# Reading an antibody's interface with ferredoxin

The starting design is an antibody Fv set against ferredoxin, a small iron-sulfur electron carrier.

Target: MQKVIHERDKCIGCGACAAVCPDFFEMGDDGKSVLKGGKKVGKDFELTVKDAGCCKDAENACPVQIIHVK

Starting design: VH: QVQLVQSGAEVKKPGASVKVSCKASGYTFTSYFIHWVRQAPGQGLEWMGTIYPKSGVSNYAQKFQGRVSMTRDTSTSTVYMELSSLRYEDTAVYYCARTLKVKKGGKLRLFANALAYWGQGTLVTVSS VL: QSVLTQPASVSGSPGQSITISCTGTSSDVRRLDYVSWYQQHPGKAPKLMIYEASERPSGVSSRFSGSKSGNTASLTISGLQAEDEADYYCFSFLSGGQLVFGGGTKLTVL

Modelled complex:
Amino acid sequence: MQKVIHERDKCIGCGACAAVCPDFFEMGDDGKSVLKGGKKVGKDFELTVKDAGCCKDAENACPVQIIHVK
Amino acid sequence: QVQLVQSGAEVKKPGASVKVSCKASGYTFTSYFIHWVRQAPGQGLEWMGTIYPKSGVSNYAQKFQGRVSMTRDTSTSTVYMELSSLRYEDTAVYYCARTLKVKKGGKLRLFANALAYWGQGTLVTVSS
Amino acid sequence: QSVLTQPASVSGSPGQSITISCTGTSSDVRRLDYVSWYQQHPGKAPKLMIYEASERPSGVSSRFSGSKSGNTASLTISGLQAEDEADYYCFSFLSGGQLVFGGGTKLTVL
């Protein structure tokens, strides 16, 4: 199992993760990205999946480095 | 060698559409953003939008929403920009540009706003 | 309207240092941490000079440096040379997947 962590409160809304990894990320109405199916854990959003897929690419494309794949 | 080779100059009438191609070579086409940037005569650079070829997902500048379409053909390593309902003020040189990847701390980081390689530009003239 | 403001022109003499500013109009000054800078000679495509506010891509002279303080990013050119005469643009992210160029700065070497 892999965990995807999205520190959404720090997102600047660049759109890179949603373009690189549309399976897991989309742009929200406030102009920040959203981790699809993510559960709020403190200030962050987390998703546990068997295969994080393109989320590693999103981690590498995020300018503020607030996407983590563990 | 990374190369971006664009289609040739176009002359169009107001109300027509134009489709500019950008053929990429020398790198893994699907793994880098391609941006489109235009420059009207004597003016500054204007960002029009971007596409990520692997997903086909595009993001357009608000000014061009509804008039621009960015697509790709992964089998030919080519991106396309189509601008419709052309006006005189659309006369410009249109560039495609590829983003930068750099290995930092053992990670290959993609810098989506760092336009490292540029096509030669395509002049589109809108004239009666 | 551009949210990245640059002076229309700057000038300097050979051997001097000059600085070109890029000022954001947004309260979120973090966006200037990701600014990139481009040099454009007449009739040519732009060339990436700086990314991530202060990083030089391979092949760019160390005479070019970038910095950021508060709501202003700066491109500094030291040891000014005649071939540095060009237009310079800053570029960065906005929200909602938008990106923007500054209005551009014409550098004249006198």

Structures and outcomes here are all computed predictions, with no binding measured. Each chain is numbered sequentially. Binder residues are labelled heavy or light, and the rest belong to the target.

Heavy F33, Y52, S55 and V57 cover the target's helical patch of A16, A19 and V20, along with nearby P22. Heavy R109 and L110, in CDR-H3, meet the target's N60, A61 and Q65. The light chain gathers around the target loops carrying I12, G13 and P63.

Each mutant is built from the best design so far, called the reference, and compared with it.

## CDR-L1 and the heavy-chain contacts

The first mutant combines heavy L110R with light R30L. Heavy L110 rests on the target's A61 and shares a backbone hydrogen bond with N60, while light R30 bonds to the backbone of K10 and lies against I12. Predicted binding is sharply reduced. No reliable placement emerges. A long, charged side chain may suit the spot beside A61 poorly, but either edit could be responsible.

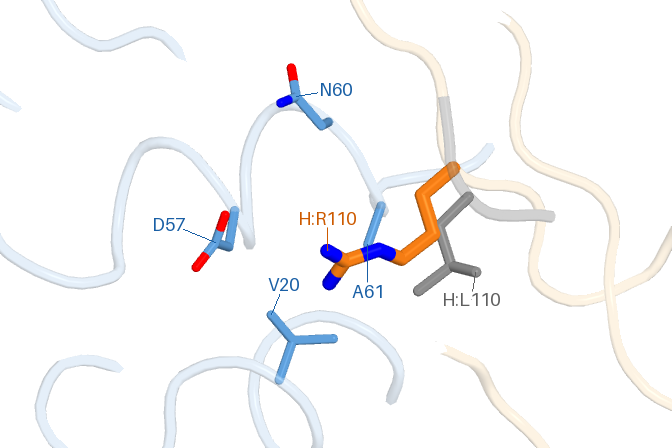
Heavy L110R near target V20, D57, N60 and A61, with the old side chain gray, the new one orange and the target blue. Each close-up shows one of several predicted models, with close polar atoms joined by dashes; the discussion ignores those that don't recur across predictions.

Light D28N/R30K changes a residue with no lasting target contact, along with the same arginine beside K10 and I12. Predicted binding is essentially unchanged, and the reference stays. Neither new residue holds on to the target, which suggests that the contacts of light R30 are dispensable.

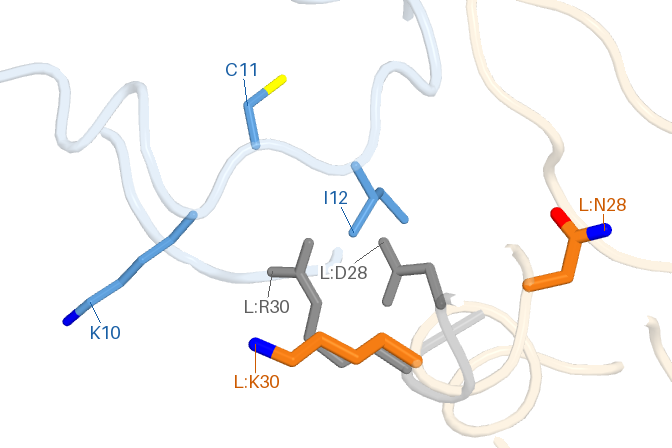
Light D28N/R30K beside target K10, C11 and I12.

In light R31I/Y34G, the original arginine covers the target's I12 and bonds to its backbone, and the tyrosine spans I12, P63 and V64. This pair reduces predicted binding. Both positions lose contact, although heavy R109 gains a bond to the backbone of target C62. Uncovering that hydrophobic surface is a plausible cost.

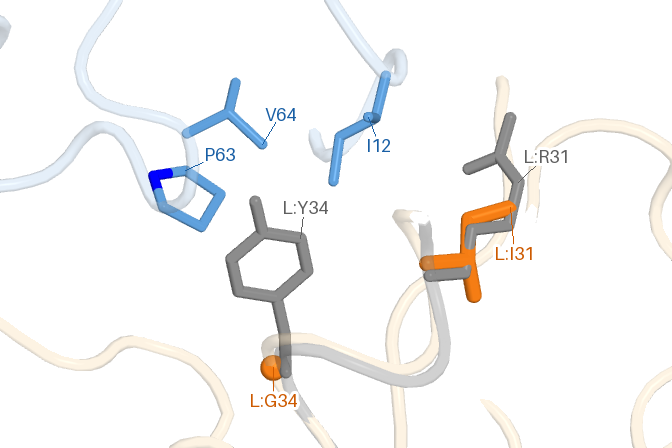
Light R31I/Y34G with target I12, P63 and V64.

Heavy Y52G with light F93L replaces two rings, one lying on the target's A19 and V20 and the other on I12, C14 and P63. The result is a large reduction in predicted binding, with no dependable pose. Glycine has no side chain and leucine lacks a flat face, so packing may suffer on either side.

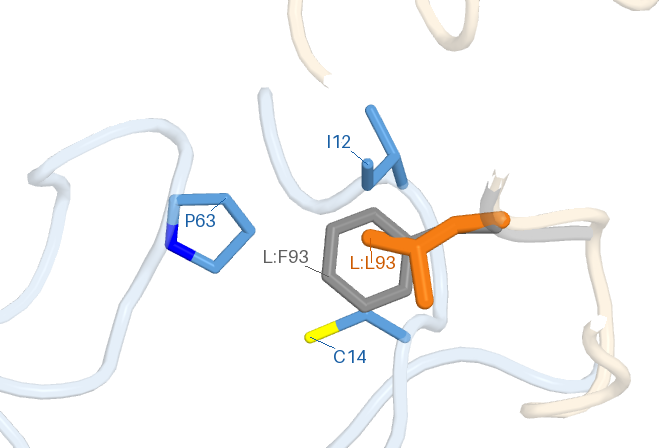
Light F93L, laid onto the reference pose, by target I12, C14 and P63.

## CDR-H3 at the target's Q65

Heavy R109Y acts alone on an arginine that both lies against the target's Q65 and hydrogen-bonds to it. Predicted binding is reduced. Tyrosine keeps the packing but loses the bond, while heavy K107 forms one with Q65. A rigid ring seems an incomplete substitute for arginine's flexible reach and polar tip.

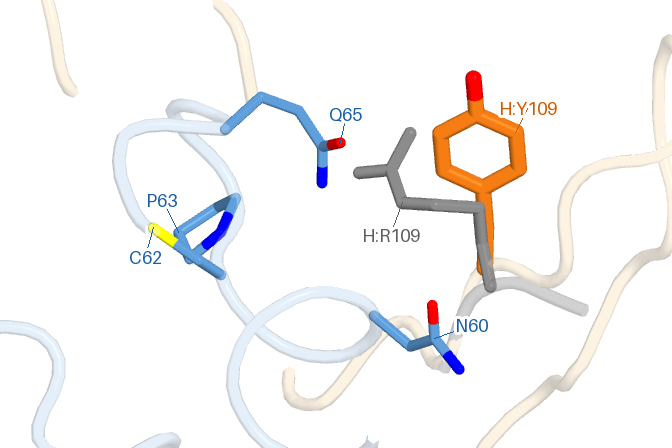
Heavy R109Y among target N60, C62, P63 and Q65.

Heavy F33M/R109Q edits that arginine together with the phenylalanine covering the target's A16, A19 and V20. Here predicted binding is greatly reduced. Methionine only grazes A19 and V20, glutamine skims the area around Q65, and light R31 stops packing against I12. The interface appears to loosen in several places, and the edits' shares cannot be separated.

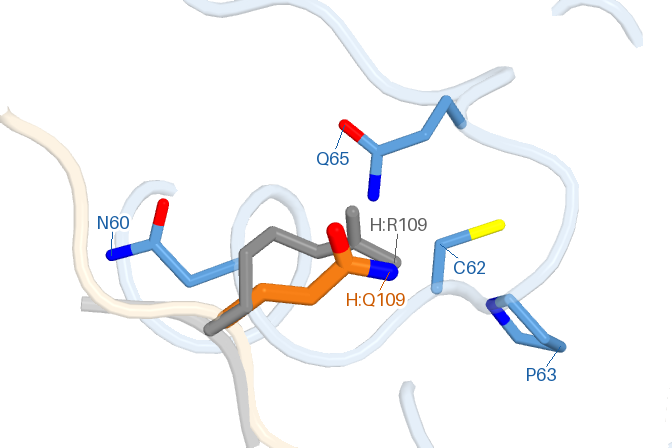
Heavy R109Q with target N60, C62, P63 and Q65.

## The light chain around I12 and G13

Light R31Y/G97A changes the arginine on the target's I12 and a glycine that bonds, backbone to backbone, with G13. Predicted binding is improved, and this mutant becomes the reference. Both positions keep their contacts. Tyrosine may offer I12 a broader surface, and alanine may steady the loop, though this pair cannot tell us which matters.

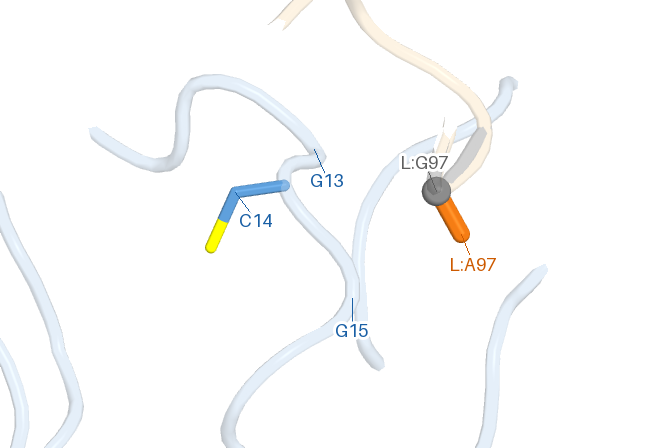
Light G97A next to target G13, C14 and G15.

Heavy Y52N with light Y31N removes the rings lying on the target's A19 and V20 and on I12. A steep reduction in predicted binding follows, and the complex has no convincing arrangement. Small, polar asparagine is probably a poor cover for one or both hydrophobic patches.

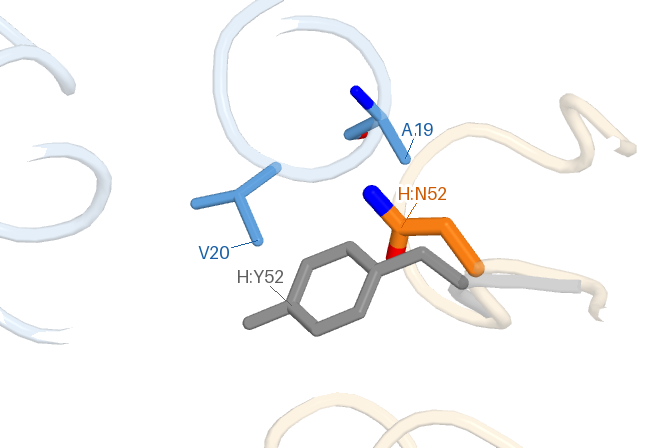
Heavy Y52N, laid onto the reference pose, near target A19 and V20.

Next comes heavy R109K with light S95D. In this reference the arginine packs against the target's Q65 without the hydrogen bond, and the serine brushes I12, G13 and G31. Predicted binding is reduced. Aspartate remains just as peripheral, lysine only skims Q65 and its neighbors, and heavy K107 sits near the like-charged target K56. Positive charge alone may not replace arginine's flat tip, though the aspartate could also be at fault.

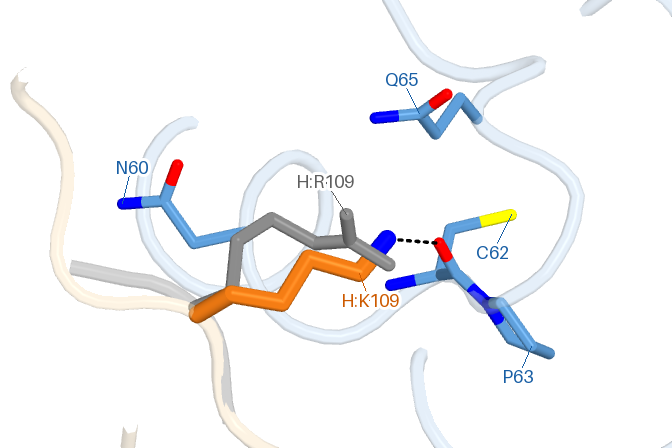
Heavy R109K facing target N60, C62, P63 and Q65.

## Around the target's N60 and G31

Heavy L108P replaces a leucine that just reaches the target's N60. It leaves predicted binding about the same and is not kept. Proline sits more firmly against N60, so closer contact does not automatically bring a gain.

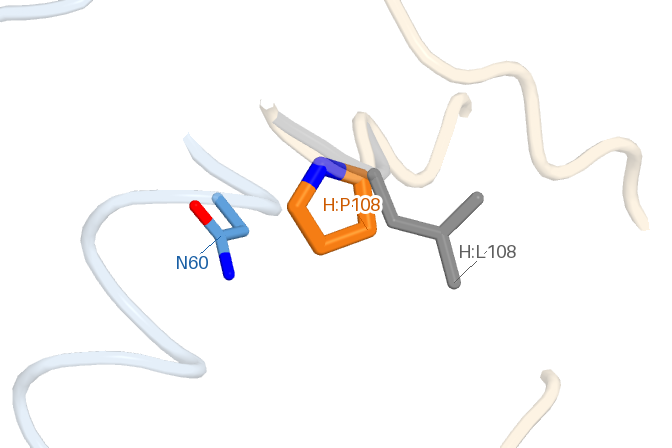
Heavy L108P beside target N60.

Heavy L110I swaps isomers at the residue that rests on the target's A61 and bonds to the backbone of N60. Predicted binding is reduced. Both contacts survive, and heavy R109 even adds a bond to the N60 backbone, so the contacts do not explain the loss. Branching closer to the main chain may fit this loop less well.

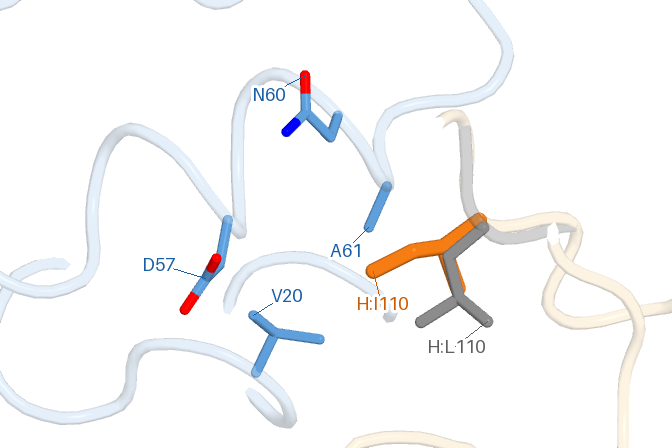
Heavy L110I with target V20, D57, N60 and A61.

Heavy K54Y with light S95D alters two marginal contacts: the lysine's with the target's D57, and the serine's with I12, G13 and G31. Together they reduce predicted binding. Tyrosine finds no steady partner, aspartate grazes only I12 and G13, and heavy R109 gains packing and a backbone bond at N60. A weak attraction to D57 may be lost. Light S95D is also suspect, having appeared in two weaker mutants, but never alone.

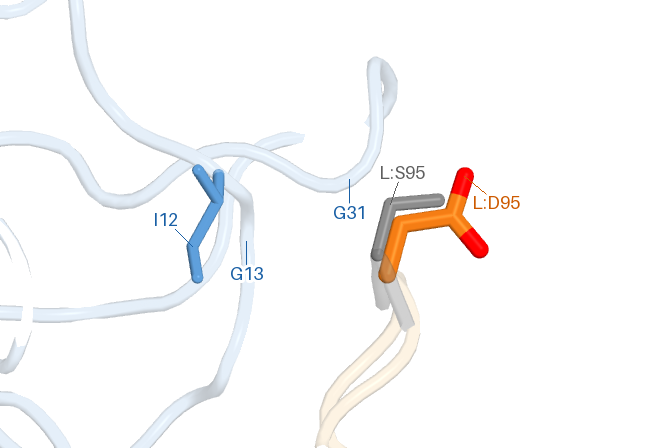
Light S95D near target I12, G13 and G31.

## CDR-L3 and CDR-H3

Heavy L108E with light F93Y edits the leucine at the edge of the target's N60 and the ring on I12, C14 and P63. The pair improves predicted binding, and both edits enter the reference. The contacts stay as they were and offer no explanation. Tyrosine preserves the aromatic face, and glutamate may suit a fringe position in a loop rich in positive charge, but neither can be credited individually.

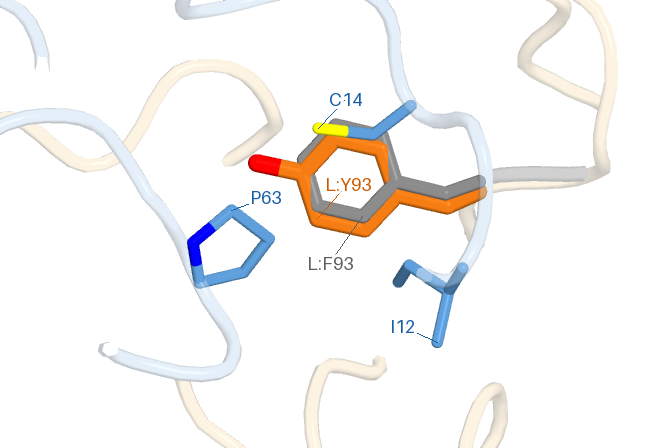
Light F93Y against target I12, C14 and P63.

Light L99Q changes a residue with no persistent target contact. Predicted binding is improved, making this the new reference. Glutamine stays clear of the target too, so the effect is presumably indirect, perhaps through the shape of CDR-L3 or the way the two chains meet.

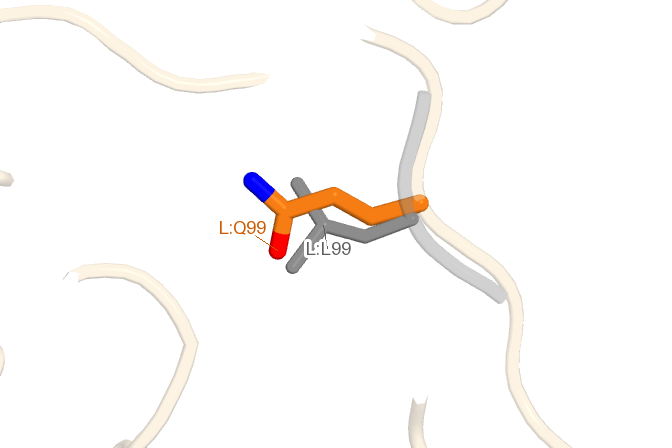
Light L99Q, with no target residue close enough to draw.

Heavy R109N shortens the side chain lying against the target's Q65. Predicted binding is strongly reduced. Asparagine makes only glancing contact with N60 and Q65. With no second edit involved, this suggests that polarity is not enough without arginine's reach and shape.

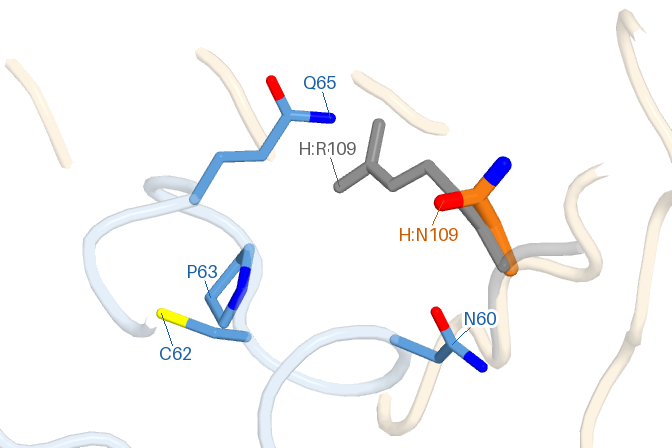
Heavy R109N with target N60, C62, P63 and Q65.

Light A97G restores the starting glycine where alanine bonds to the backbone of the target's G13. The reversal reduces predicted binding. The bond remains, so alanine probably helps by restricting the loop's motion. This isolates a benefit of light G97A in the current reference, while that of light R31Y remains uncertain.

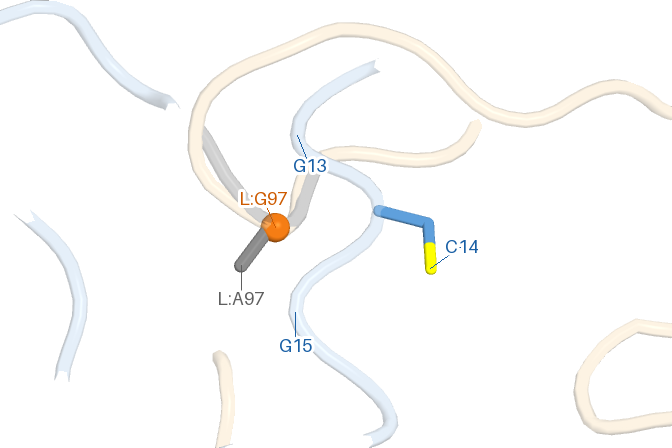
Light A97G beside target G13, C14 and G15.

Heavy R109H/L110I changes the arginine on the target's Q65 and the leucine at N60 and A61. For this mutant, predicted binding is reduced. Histidine hardly reaches N60 and Q65, while isoleucine keeps the backbone bond and packs against both N60 and A61. Heavy L110I was unfavorable alone, so histidine's share is unclear.

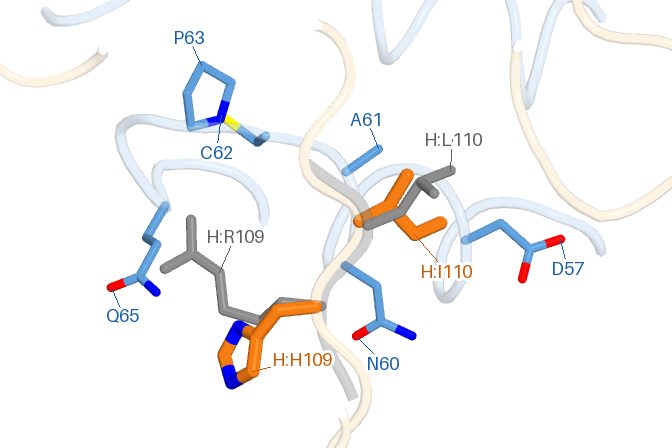
Heavy R109H/L110I among target D57, N60, A61, C62, P63 and Q65.

Heavy Y52V/R109Q replaces the ring over the target's A19 and V20 and the arginine on Q65. Predicted binding is much reduced, and no trustworthy pose is found. Both side chains are shorter, so coverage may fail at either site.

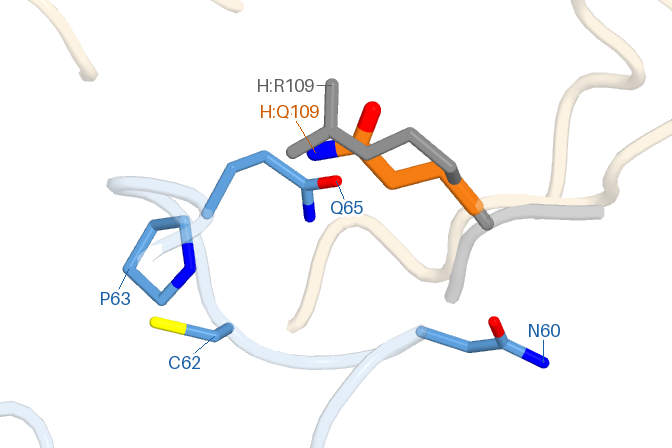
Heavy R109Q near target N60, C62, P63 and Q65.

## What this target wants

The best design carries heavy L108E and light R31Y/F93Y/G97A/L99Q. Its interface is modelled with confidence, and its predicted binding is greatly improved over the start.

Final design: VH: QVQLVQSGAEVKKPGASVKVSCKASGYTFTSYFIHWVRQAPGQGLEWMGTIYPKSGVSNYAQKFQGRVSMTRDTSTSTVYMELSSLRYEDTAVYYCARTLKVKKGGKERLFANALAYWGQGTLVTVSS VL: QSVLTQPASVSGSPGQSITISCTGTSSDVRYLDYVSWYQQHPGKAPKLMIYEASERPSGVSSRFSGSKSGNTASLTISGLQAEDEADYYCFSYLSGAQQVFGGGTKLTVL

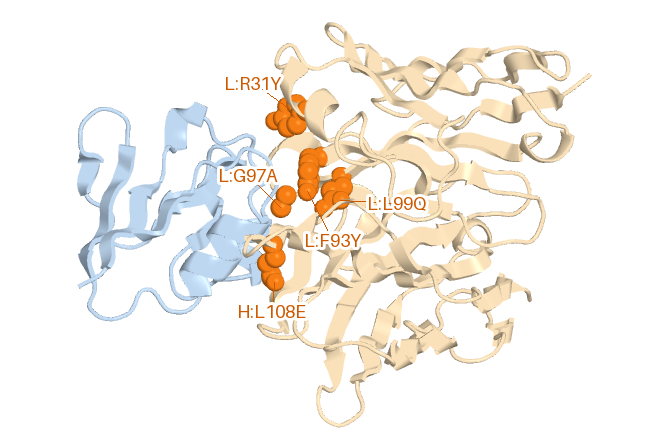
The final complex, with the target pale blue, the binder pale orange and the changed side chains as orange spheres.

The predictions favor aromatic cover on two hydrophobic patches. Heavy F33 and Y52 lie over the target's A19 and V20, with heavy S55 and V57 alongside. Light Y31, Y34 and Y93 surround I12, and the latter two extend to P63. Every mutant that removes one of these rings fares worse, although each also carries a second edit.

In CDR-H3, they favor arginine at heavy 109 against the target's Q65, and leucine at heavy 110 against A61. In CDR-L3, they favor backbone bonds from light G96 and A97 to the target's G13, with alanine preferred over glycine at light 97 and glutamine over leucine at light 99. Heavy 108 and light 30 appear more tolerant.

The changes to avoid, on these predictions, are shrinking the aromatic residues, replacing heavy R109 or L110, and possibly placing aspartate at light 95.